These notes follow a minibinder, a small designed protein, as it is mutated against one face of the selenium metabolism protein YedF from Bacteria; the sequence shown may be one domain of it. All structures and binding outcomes below are computational inferences, not laboratory observations.

Target: MGGTVVVMHAAELGRGDEVLGAKLAGSFLRTLAAVEPKPEAIVFYNAAVKLLAPESAALEALRQLEDAGVELLACVTCLEHFELTERLALGEVSNMRDIVQRLNAAAKVLTV

Starting binder: GVSAADIRRFIRKVLRYLRSAKDPEGRRTVRINMRRLLRTASPAGREIFERAFPFRGFDDFNRAVARGEVDEEESFAALEAGLRRLLAEVEAQ

In silico complex, binder last:
């Protein structure tokens, strides 16, 4: 497995149409779960942490990624802002220091 | 039955969380993650944790920390050391 880390900073992929962006985020995660190689981790900050909430449409794909060994890392500051810390359905709580260290150590970082 | 692979996976998961216990913010995220993990852990997972940790459960630990009766940093270091010993024992078999 290469040292790839994916960064998600919104519940939508790209900027523009929010409905399309949310559909693209779902498509991206489902496709990532279906293909190889997989990243070692996905980092979620800002509104992207909502993808790990119980109401998220992305949970099945994210569960498949987690089961395959992909770490799902959610920024604690972001989780607290959205009141999600106790409601995470998947993944683990991380912090900015560990996230930055993880990004610095990665061979490749993909921001989507 | 609980397999050696399940035991190793559980231990490695806790050890991964403990890597964050380097400062107060990191220790806070470890507490959050461990509370979440132990809430859904199998009886075998809870037993492994309790064998490496001096408390009967995470609730007892949290109360002791809140009362100033134990040092959180030293407790996490002891947990890490205990889990590494258990992991080495499992891998030697």
């Amino acid at each position: 497995m290469g040292g790839t880390v994916v960064v998600m900073h919104a519940a939508e992929l790209g900027r523009g149409d929010e409905v399309l962006g949310a559909k693209l985020a779902g498509s991206f995660l489902r496709t990532l779960a279906a293909v190889e190689p997989k990243p070692e981790a996905i980092v979620f900050y800002n509104a992207a942490v909502k993808l790990l909430a119980p109401e998220s449409a992305a949970l099945e794909a994210l569960r498949q990624l987690e089961d395959a060994g992909v770490e799902l890392l959610a920024c604690v500051t972001c989780l607290e802002h959205f009141e999600l810390t106790e409601r995470l359905a998947l993944g683990e709580v991380s912090n900015m220091r560990d996230i930055v260290q993880r990004l610095n150590a990665a061979a490749k970082v993909l921001t989507v | 039955g609980v397999s050696a692979a399940d035991i190793r996976r559980f231990i490695r998961k806790v050890l991964r969380y403990l890597r964050s216990a380097k400062d107060p913010e990191g220790r806070r995220t470890v507490r959050i993650n461990m509370r979440r993990l132990l809430r859904t852990a199998s009886p075998a997972g809870r037993e492994i944790f309790e064998r490496a940790f001096p408390f009967r459960g995470f609730d007892d630990f949290n109360r002791a920390v809140a009362r100033g009766e134990v040092d959180e940093e030293e407790s996490f270091a002891a947990l890490e050391a205990g889990l590494r010993r258990l992991l080495a024992e499992v891998e030697a078999q």

The site poses a mixed chemical problem. Target strand residues Glu71 and Glu92 carry negative charge, as do the helix residues Glu80, Glu86 and Asp98. Between and beside them lie nonpolar side chains: Leu73, Val76, Leu88 and Val93. Arg97 and Arg102 add positive charge at one side, and Asn95 offers polar groups in a loop. A binder must therefore answer charge with opposite charge, fill greasy patches with greasy side chains, and avoid setting like charges against each other.

The starting binder meets this surface mainly with its first two helices. Each mutant below is compared with the working design, the best design so far.

## Mutant 1: positions 16 and 36

This mutant combines p.Arg16His and p.Arg36Phe. In the starting binder, Arg16 on helix 1 forms salt bridges with target Glu71 and Glu92. Arg36 on helix 2 lies against target Leu88 and hydrogen-bonds to the backbone of target Gly91.

The double mutant's predicted affinity probably stays level with that of the working design, which remains the starting binder. His16 keeps only a hydrogen bond to target Glu92, while Phe36 rests on target Glu86 and Leu88. Binder Glu25 also gains a hydrogen bond to target Thr77. A plausible inference is that the aromatic contact with Leu88 offsets some of the lost polar pairing, but the two mutations are not separated.

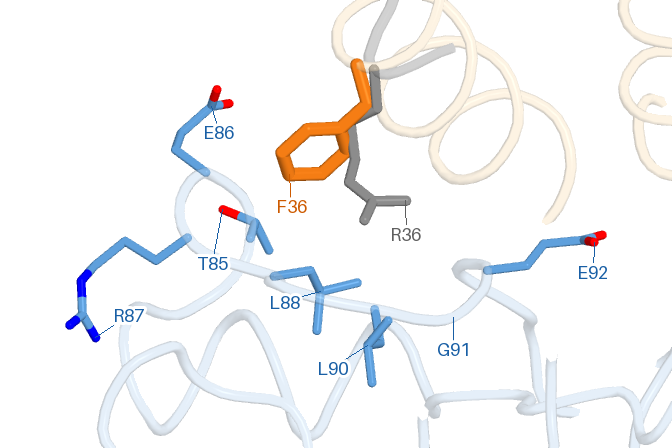
Binder mutation p.Arg36Phe near target Glu86, Leu88 and Gly91, with the old side chain gray, the new one orange and the target's residues blue. In every panel, a dashed line is a polar contact in that particular model; a bond that most other predictions lack is treated as absent in the text.

## Mutant 2: position 29

Here the single mutation is p.Thr29Val, on helix 2. Thr29 touches target Val76 and Val93 and hydrogen-bonds to target Asn95.

Upon p.Thr29Val, the complex with the target is predicted to form more readily, so Val29 enters the working design. Valine gives up the hydrogen bond but keeps both target valines and adds contact with target Ser94 and Asn95. Valine is close to threonine in size but lacks its hydroxyl group, so the gain probably reflects a better nonpolar match to Val76 and Val93.

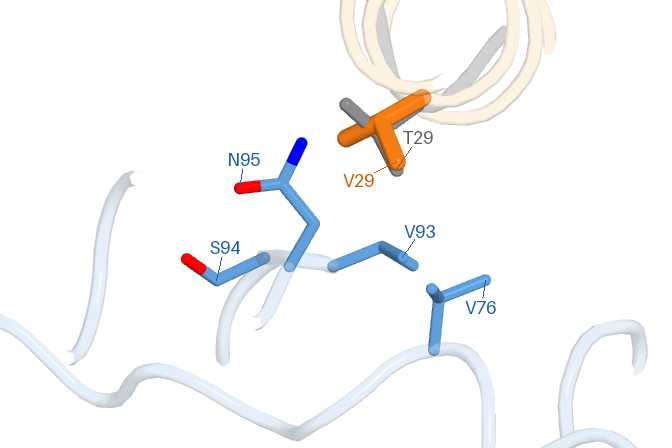
Binder mutation p.Thr29Val beside target Val76, Val93, Ser94 and Asn95.

## Mutant 3: positions 20 and 25

The pair is p.Ser20Asp, on helix 1, and p.Glu25Pro, on helix 2. Ser20 hydrogen-bonds to target Asp98, and Glu25 sits against target Asn95.

With p.Ser20Asp and p.Glu25Pro, the predicted hold of the binder on the target loosens greatly, and the working design stays as it was. Asp20 now places a negative charge close to that of target Asp98, and Pro25 has only marginal contact with Asn95. Repulsion between the two aspartates is a likely contributor, though the share due to proline cannot be told.

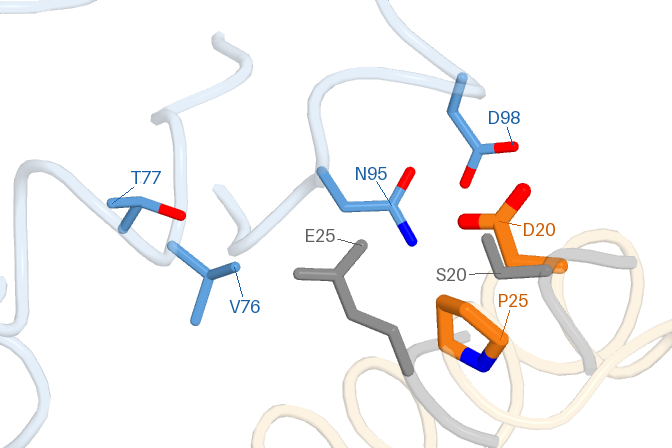
Binder mutations p.Ser20Asp and p.Glu25Pro near target Asn95 and Asp98.

## Mutant 4: positions 16, 20, 28 and 39

Four mutations come together: p.Arg16Met and p.Ser20Leu on helix 1, p.Arg28Lys and p.Arg39Lys on helix 2. Arg16 pairs with target Glu71 and Glu92, Ser20 hydrogen-bonds to target Asp98, Arg28 pairs with target Glu80, and Arg39 pairs with target Glu86.

Once the four mutations are introduced, the modelled interaction between this binder and the target weakens, and none is carried forward. Met16 has only a slight contact with Glu71, and Lys39 only a slight one with Glu86. Lys28 keeps its salt bridge, and Leu20 lies against Asp98. Binder Lys13 now pairs with target Glu92 and binder Arg35 with target Glu86, while Glu25 leaves target Asn95. Uncharged methionine cannot replace arginine's pairing with two glutamates, which may explain part of the loss.

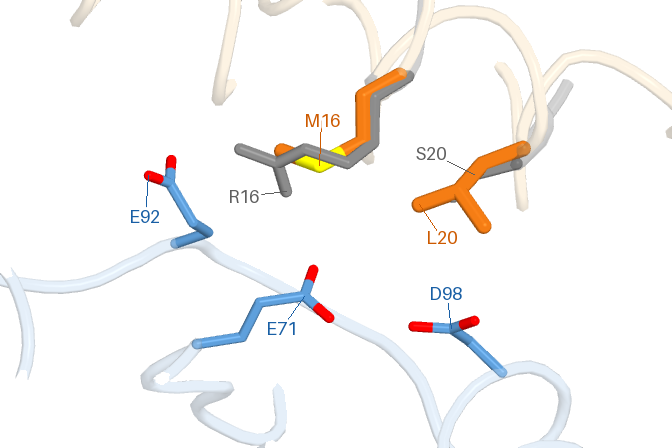
Binder mutations p.Arg16Met and p.Ser20Leu near target Glu71, Glu92 and Asp98.

## Mutant 5: positions 20 and 62

This mutant joins p.Ser20Leu, on helix 1, to p.Asn62Lys, on helix 4. Ser20 hydrogen-bonds to target Asp98; Asn62 has no steady contact with the target.

Affinity after p.Ser20Leu and p.Asn62Lys is predicted to stand above that of the working design, and both mutations are kept. Leu20 rests against Asp98, and Lys62 remains clear of the target. Nearby, binder Arg19 forms salt bridges with target Glu92 and Asp98, and Arg16 adds contact with target Glu71, though Glu25 leaves target Asn95. The new charge pairs by Arg19 are a reasonable explanation, but neither mutation can be credited alone.

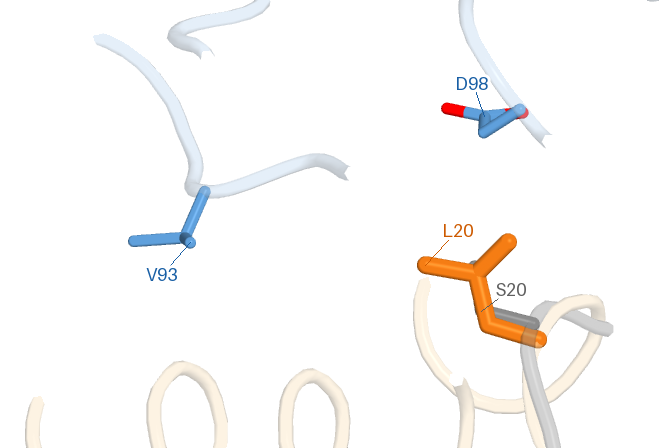
Binder mutation p.Ser20Leu near target Val93 and Asp98.

## Mutant 6: positions 23 and 29

The mutations are p.Asp23Tyr, in a loop, and p.Val29Gln, on helix 2. Asp23 forms a salt bridge with target Arg97. Val29 touches target Val76, Val93, Ser94 and Asn95.

Benchmarked against the working design, this mutant is predicted to rank lower for binding, and the design is unchanged. Tyr23 still lies on Arg97, but without the charge pair. Gln29 hydrogen-bonds to Asn95 and keeps the two valines, yet loses Ser94. Arg19 gains a salt bridge with target Glu71, Glu25 gains one with target Arg97, and Asn33 touches target Glu92. These gains do not compensate, perhaps because a polar glutamine sits poorly between target valines.

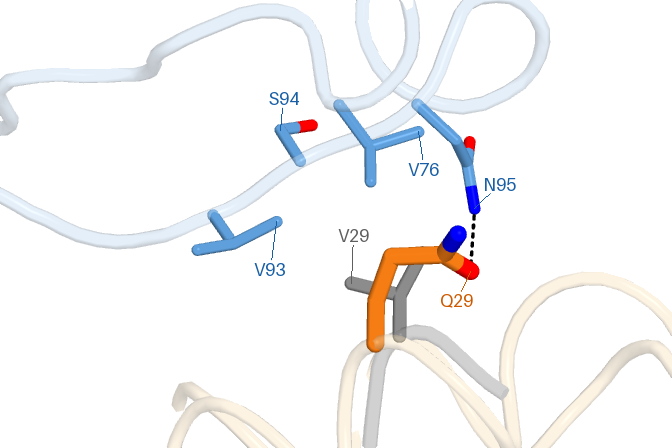
Binder mutation p.Val29Gln beside target Val76, Val93, Ser94 and Asn95.

## Mutant 7: position 18

The only mutation is p.Leu18Ile, on helix 1. Leu18 makes no steady contact with the target.

The p.Leu18Ile mutant's predicted affinity probably stays level with that of the working design, and Leu18 is retained. Ile18 also stays off the target, but its neighbors rearrange. Lys13 now touches and pairs with target Glu92, and Arg16 hydrogen-bonds to the backbone of target Val93. In exchange, Arg16 gives up Glu71 and Arg19 gives up its salt bridge with Glu92. Leucine and isoleucine are equally nonpolar and the same size, which fits the small net effect.

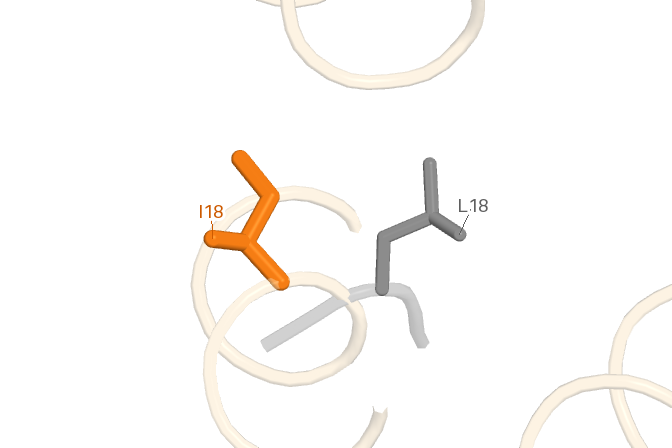
Binder mutation p.Leu18Ile, with no target residue close enough to be drawn.

## Mutant 8: position 35

Here p.Arg35Lys changes one basic residue for another on helix 2. Arg35 forms a salt bridge with target Glu86.

Upon p.Arg35Lys, the complex with the target is predicted to form as readily as before, and the working design keeps Arg35. Lys35 has no steady contact with the target, so the salt bridge is gone at no apparent cost. Binder Arg39 also pairs with Glu86, and may cover for the loss.

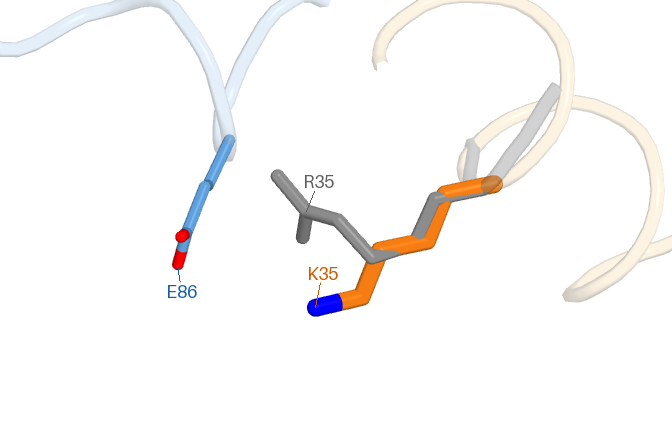
Binder mutation p.Arg35Lys near target Glu86.

## Mutant 9: positions 17 and 32

Two mutations are combined: p.Tyr17Leu on helix 1 and p.Ile32Glu on helix 2. Tyr17 lies on target Glu92, and Ile32 on target Thr85 and Val93.

With p.Tyr17Leu and p.Ile32Glu, the predicted hold of the binder on the target loosens severely, and neither is adopted. The whole binder shifts in the model. Leu17 loses the target, and Glu32 has only a faint contact with target Glu86. Arg19 loses its salt bridge with Glu92, and Val29 loses Ser94 and Asn95, while Leu20 gains Ser94. Placing a negative charge where a nonpolar side chain met Val93, and near Glu86, is a likely part of the problem.

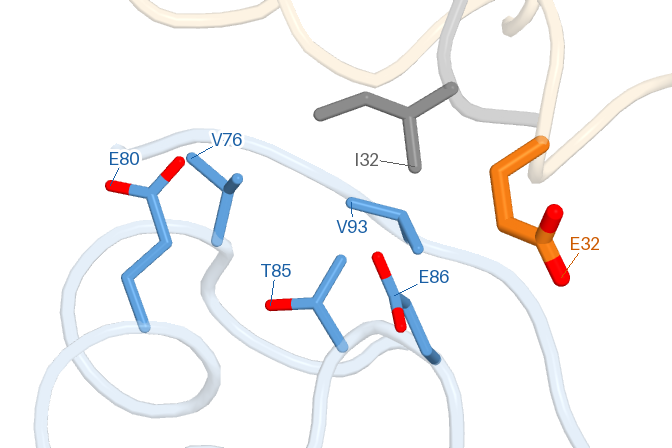
Binder mutation p.Ile32Glu near target Thr85, Glu86 and Val93.

## Mutant 10: positions 17, 19, 28 and 35

The set is p.Tyr17Asn and p.Arg19Lys on helix 1, with p.Arg28Lys and p.Arg35Glu on helix 2. Tyr17 lies on target Glu92. Arg19 pairs with target Glu92 and Asp98 but is also close to the like charge of target Arg102. Arg28 pairs with target Glu80, and Arg35 with target Glu86.

Once these four are introduced, the computed interaction between this binder and the target weakens, and the working design stands. Asn17 hydrogen-bonds to Glu92, and Lys28 keeps its salt bridge. Lys19 loses steady contact, Glu35 faces the like charge of Glu86, and Arg39 loses its own pairing with Glu86. Lys13 gains a salt bridge with Glu92. The reversed charge at position 35 probably hurts, although the set does not isolate it.

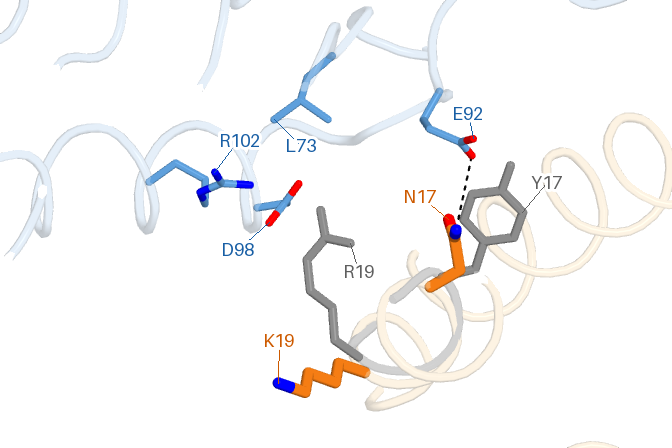
Binder mutations p.Arg19Lys and p.Tyr17Asn near target Glu92, Asp98 and Arg102.

## Mutant 11: position 17

This time p.Tyr17Arg stands alone on helix 1. Tyr17 lies against target Glu92.

Affinity after p.Tyr17Arg is predicted to stand below that of the working design, so Tyr17 remains. Arg17 still touches Glu92, but binder Arg19 loses its salt bridge with that same glutamate, and Val29 loses target Asn95. Two neighboring arginines may compete for one negative charge, so the added positive charge brings no net benefit.

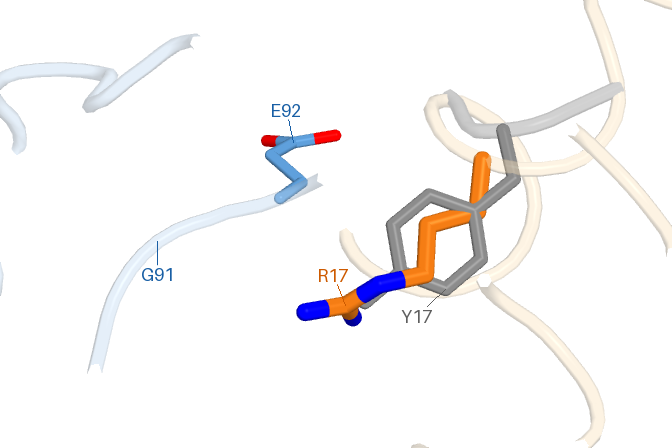
Binder mutation p.Tyr17Arg near target Gly91 and Glu92.

## Mutant 12: positions 22 and 29

The mutations are p.Lys22Arg, on helix 1, and p.Val29Thr, which restores the starting residue on helix 2. Lys22 has no steady contact with the target in the working design; Val29 touches target Val76, Val93, Ser94 and Asn95.

Benchmarked against the working design, this mutant is predicted to rank far lower for binding, and Val29 stays. Arg22 also stays off the target, while Thr29 keeps only Val76 and Val93. Arg16 pairs with target Asp98 but comes close to target Arg102 and leaves Glu71, and Arg19 loses Glu92. The more polar threonine probably contributes, but the size of the drop cannot be assigned to it alone.

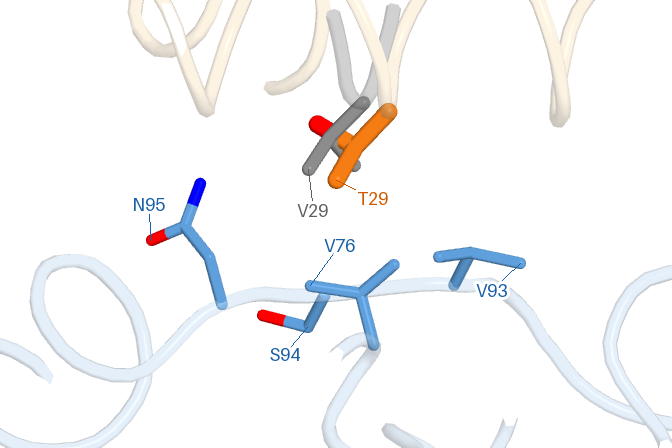
Binder mutation p.Val29Thr beside target Val76, Val93, Ser94 and Asn95.

## Mutant 13: positions 29 and 32

Both mutations, p.Val29Leu and p.Ile32Ala, lie on helix 2. Val29 touches target Val76, Val93, Ser94 and Asn95; Ile32 touches target Thr85 and Val93.

The double mutant's predicted affinity probably sinks far below that of the working design, which is kept. The model does not settle on a reliable placement, so no new contacts can be described. One side chain grows and the other shrinks, and a poorer fit against Val93 is a fair inference, without saying which change matters more.

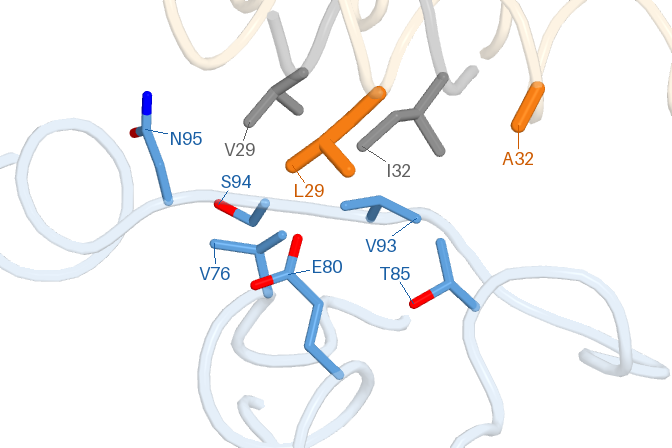
Binder mutations p.Val29Leu and p.Ile32Ala near target Val76, Thr85 and Val93.

## Mutant 14: positions 18 and 72

Here p.Leu18Ile returns, on helix 1, together with p.Glu72Met on helix 5. Neither Leu18 nor Glu72 has steady contact with the target.

Upon p.Leu18Ile and p.Glu72Met, the complex with the target is predicted to form more readily, and both join the working design. The new side chains also stay off the target. Lys13 touches and pairs with target Glu92, and Arg16 hydrogen-bonds to the backbone of target Val93 but no longer lies on Glu71. Arg19 loses its salt bridges with Glu92 and Asp98. Since p.Leu18Ile alone was level, the gain appears only with Met72 present; the contacts do not explain why.

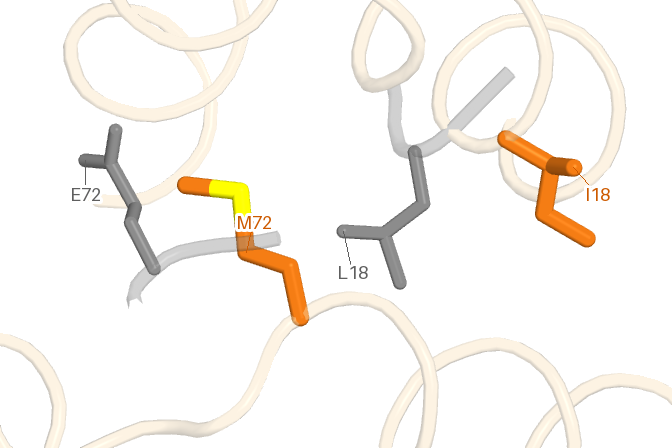
Binder mutations p.Leu18Ile and p.Glu72Met, with no target residue close enough to be drawn.

## Mutant 15: positions 37, 47, 55 and 77

Four mutations are spread through the binder: p.Leu37Ala on helix 2, p.Glu47Arg on helix 3, p.Phe55Gly in a loop and p.Ala77Arg on helix 5. Leu37 only grazes target Glu92, and the other three have no steady contact.

With these four, the predicted hold of the binder on the target tightens, and all are carried forward. None of the new residues has steady contact with the target. Arg39 regains its salt bridge with target Glu86, while Tyr17 no longer lies flush on Glu92. Two added arginines make the binder more positive, which may favor approach to an acidic surface, but the contacts do not prove it.

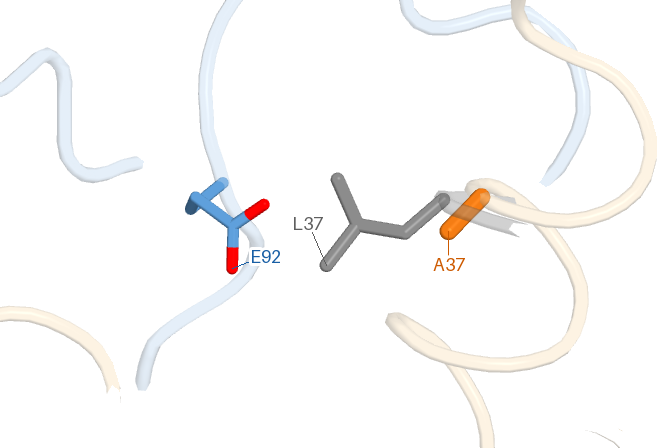
Binder mutation p.Leu37Ala near target Glu92.

## Mutant 16: position 33

The single mutation is p.Asn33His, on helix 2. Asn33 hydrogen-bonds to the backbone of target Val93 and also lies against that residue.

Once p.Asn33His is introduced, the predicted interaction between this binder and the target weakens drastically, and Asn33 is retained. The model gives no dependable placement, so the contacts of His33 are unknown. Histidine is larger than asparagine, and may not fit where Asn33 meets Val93.

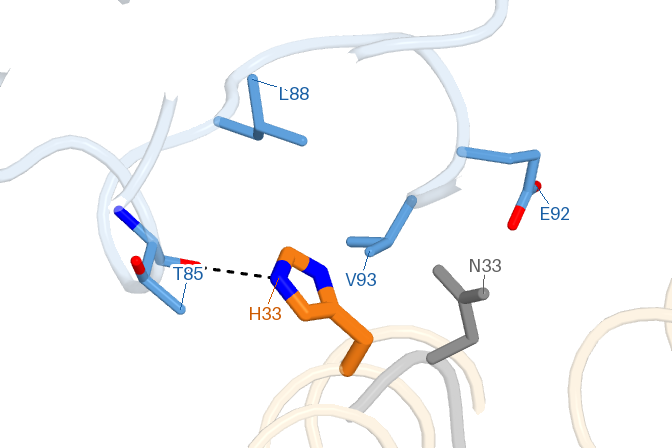
Binder mutation p.Asn33His near target Thr85, Leu88, Glu92 and Val93.

## Mutant 17: positions 9 and 20

Both mutations, p.Arg9Gln and p.Leu20Gln, are on helix 1. Arg9 lies on target Gly69, and Leu20 on target Asp98.

Affinity after p.Arg9Gln and p.Leu20Gln is predicted to stand below that of the working design, which is unchanged. Gln9 keeps Gly69 and hydrogen-bonds to the backbone of target Glu66, Gln20 still touches Asp98, and binder Arg12 hydrogen-bonds to the backbone of Gly69. The contact list looks richer, so it does not explain the decline; losing the positive charge of Arg9 is one possible factor.

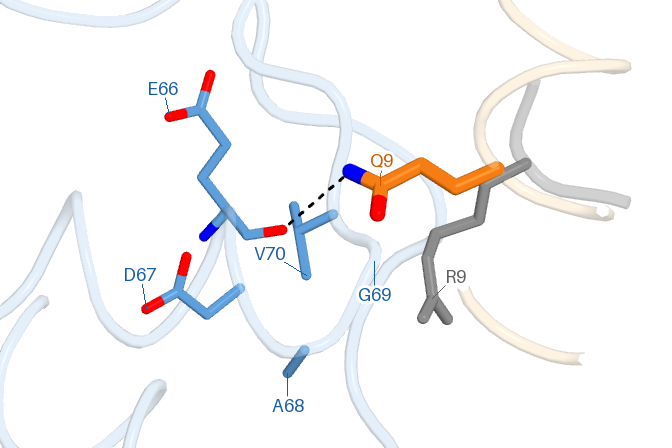
Binder mutation p.Arg9Gln near target Glu66, Asp67 and Gly69.

## The overall best design

The best design is the one reached with mutant 15. It is predicted to bind far better than the starting binder, and its modelled interface is confident.

Final binder: GVSAADIRRFIRKVLRYIRLAKDPEGRRVVRINMRRALRTASPAGRRIFERAFPGRGFDDFKRAVARGEVDMEESFRALEAGLRRLLAEVEAQ

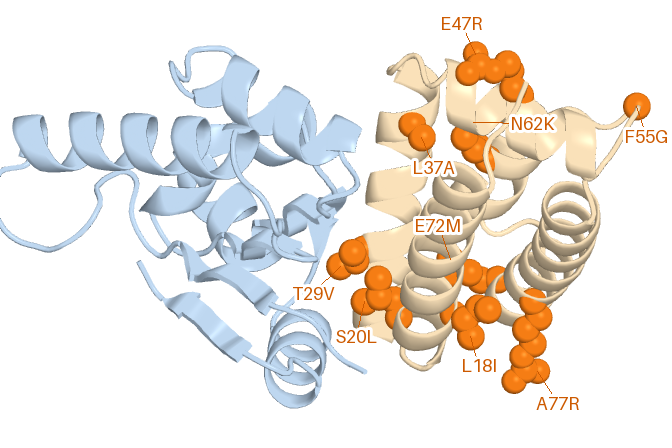
The whole final complex, with the target pale blue, the binder pale orange, and the side chains that differ from the start shown as orange spheres.

## What this target wants from a binder

The predictions favor a nonpolar core on helix 2. Position 29 does best with valine, which fits between target Val76 and Val93; threonine was worse in a clean comparison, and glutamine and leucine appeared only in weaker combinations. Position 32 holds isoleucine against Thr85 and Val93, and both mutants that replaced it fell far, though each carried a second mutation. Position 33 favors asparagine, which reaches the backbone of Val93.

Around that core, positive side chains suit the target's acids. Arg16 and Lys13 serve Glu92, Arg28 serves Glu80, and Arg35 and Arg39 share Glu86. That sharing may be why lysine at 35 costs nothing, while glutamate there came with a loss. Position 17 favors tyrosine over arginine, so more positive charge is not always better. Leucine at 20 is part of the best design, but its own effect was never isolated.

The predictions advise against negative side chains facing Asp98 or Glu86, and against polar or ill-fitting ones beside the valines. They also favor some mutations far from the interface, for reasons the contacts leave open.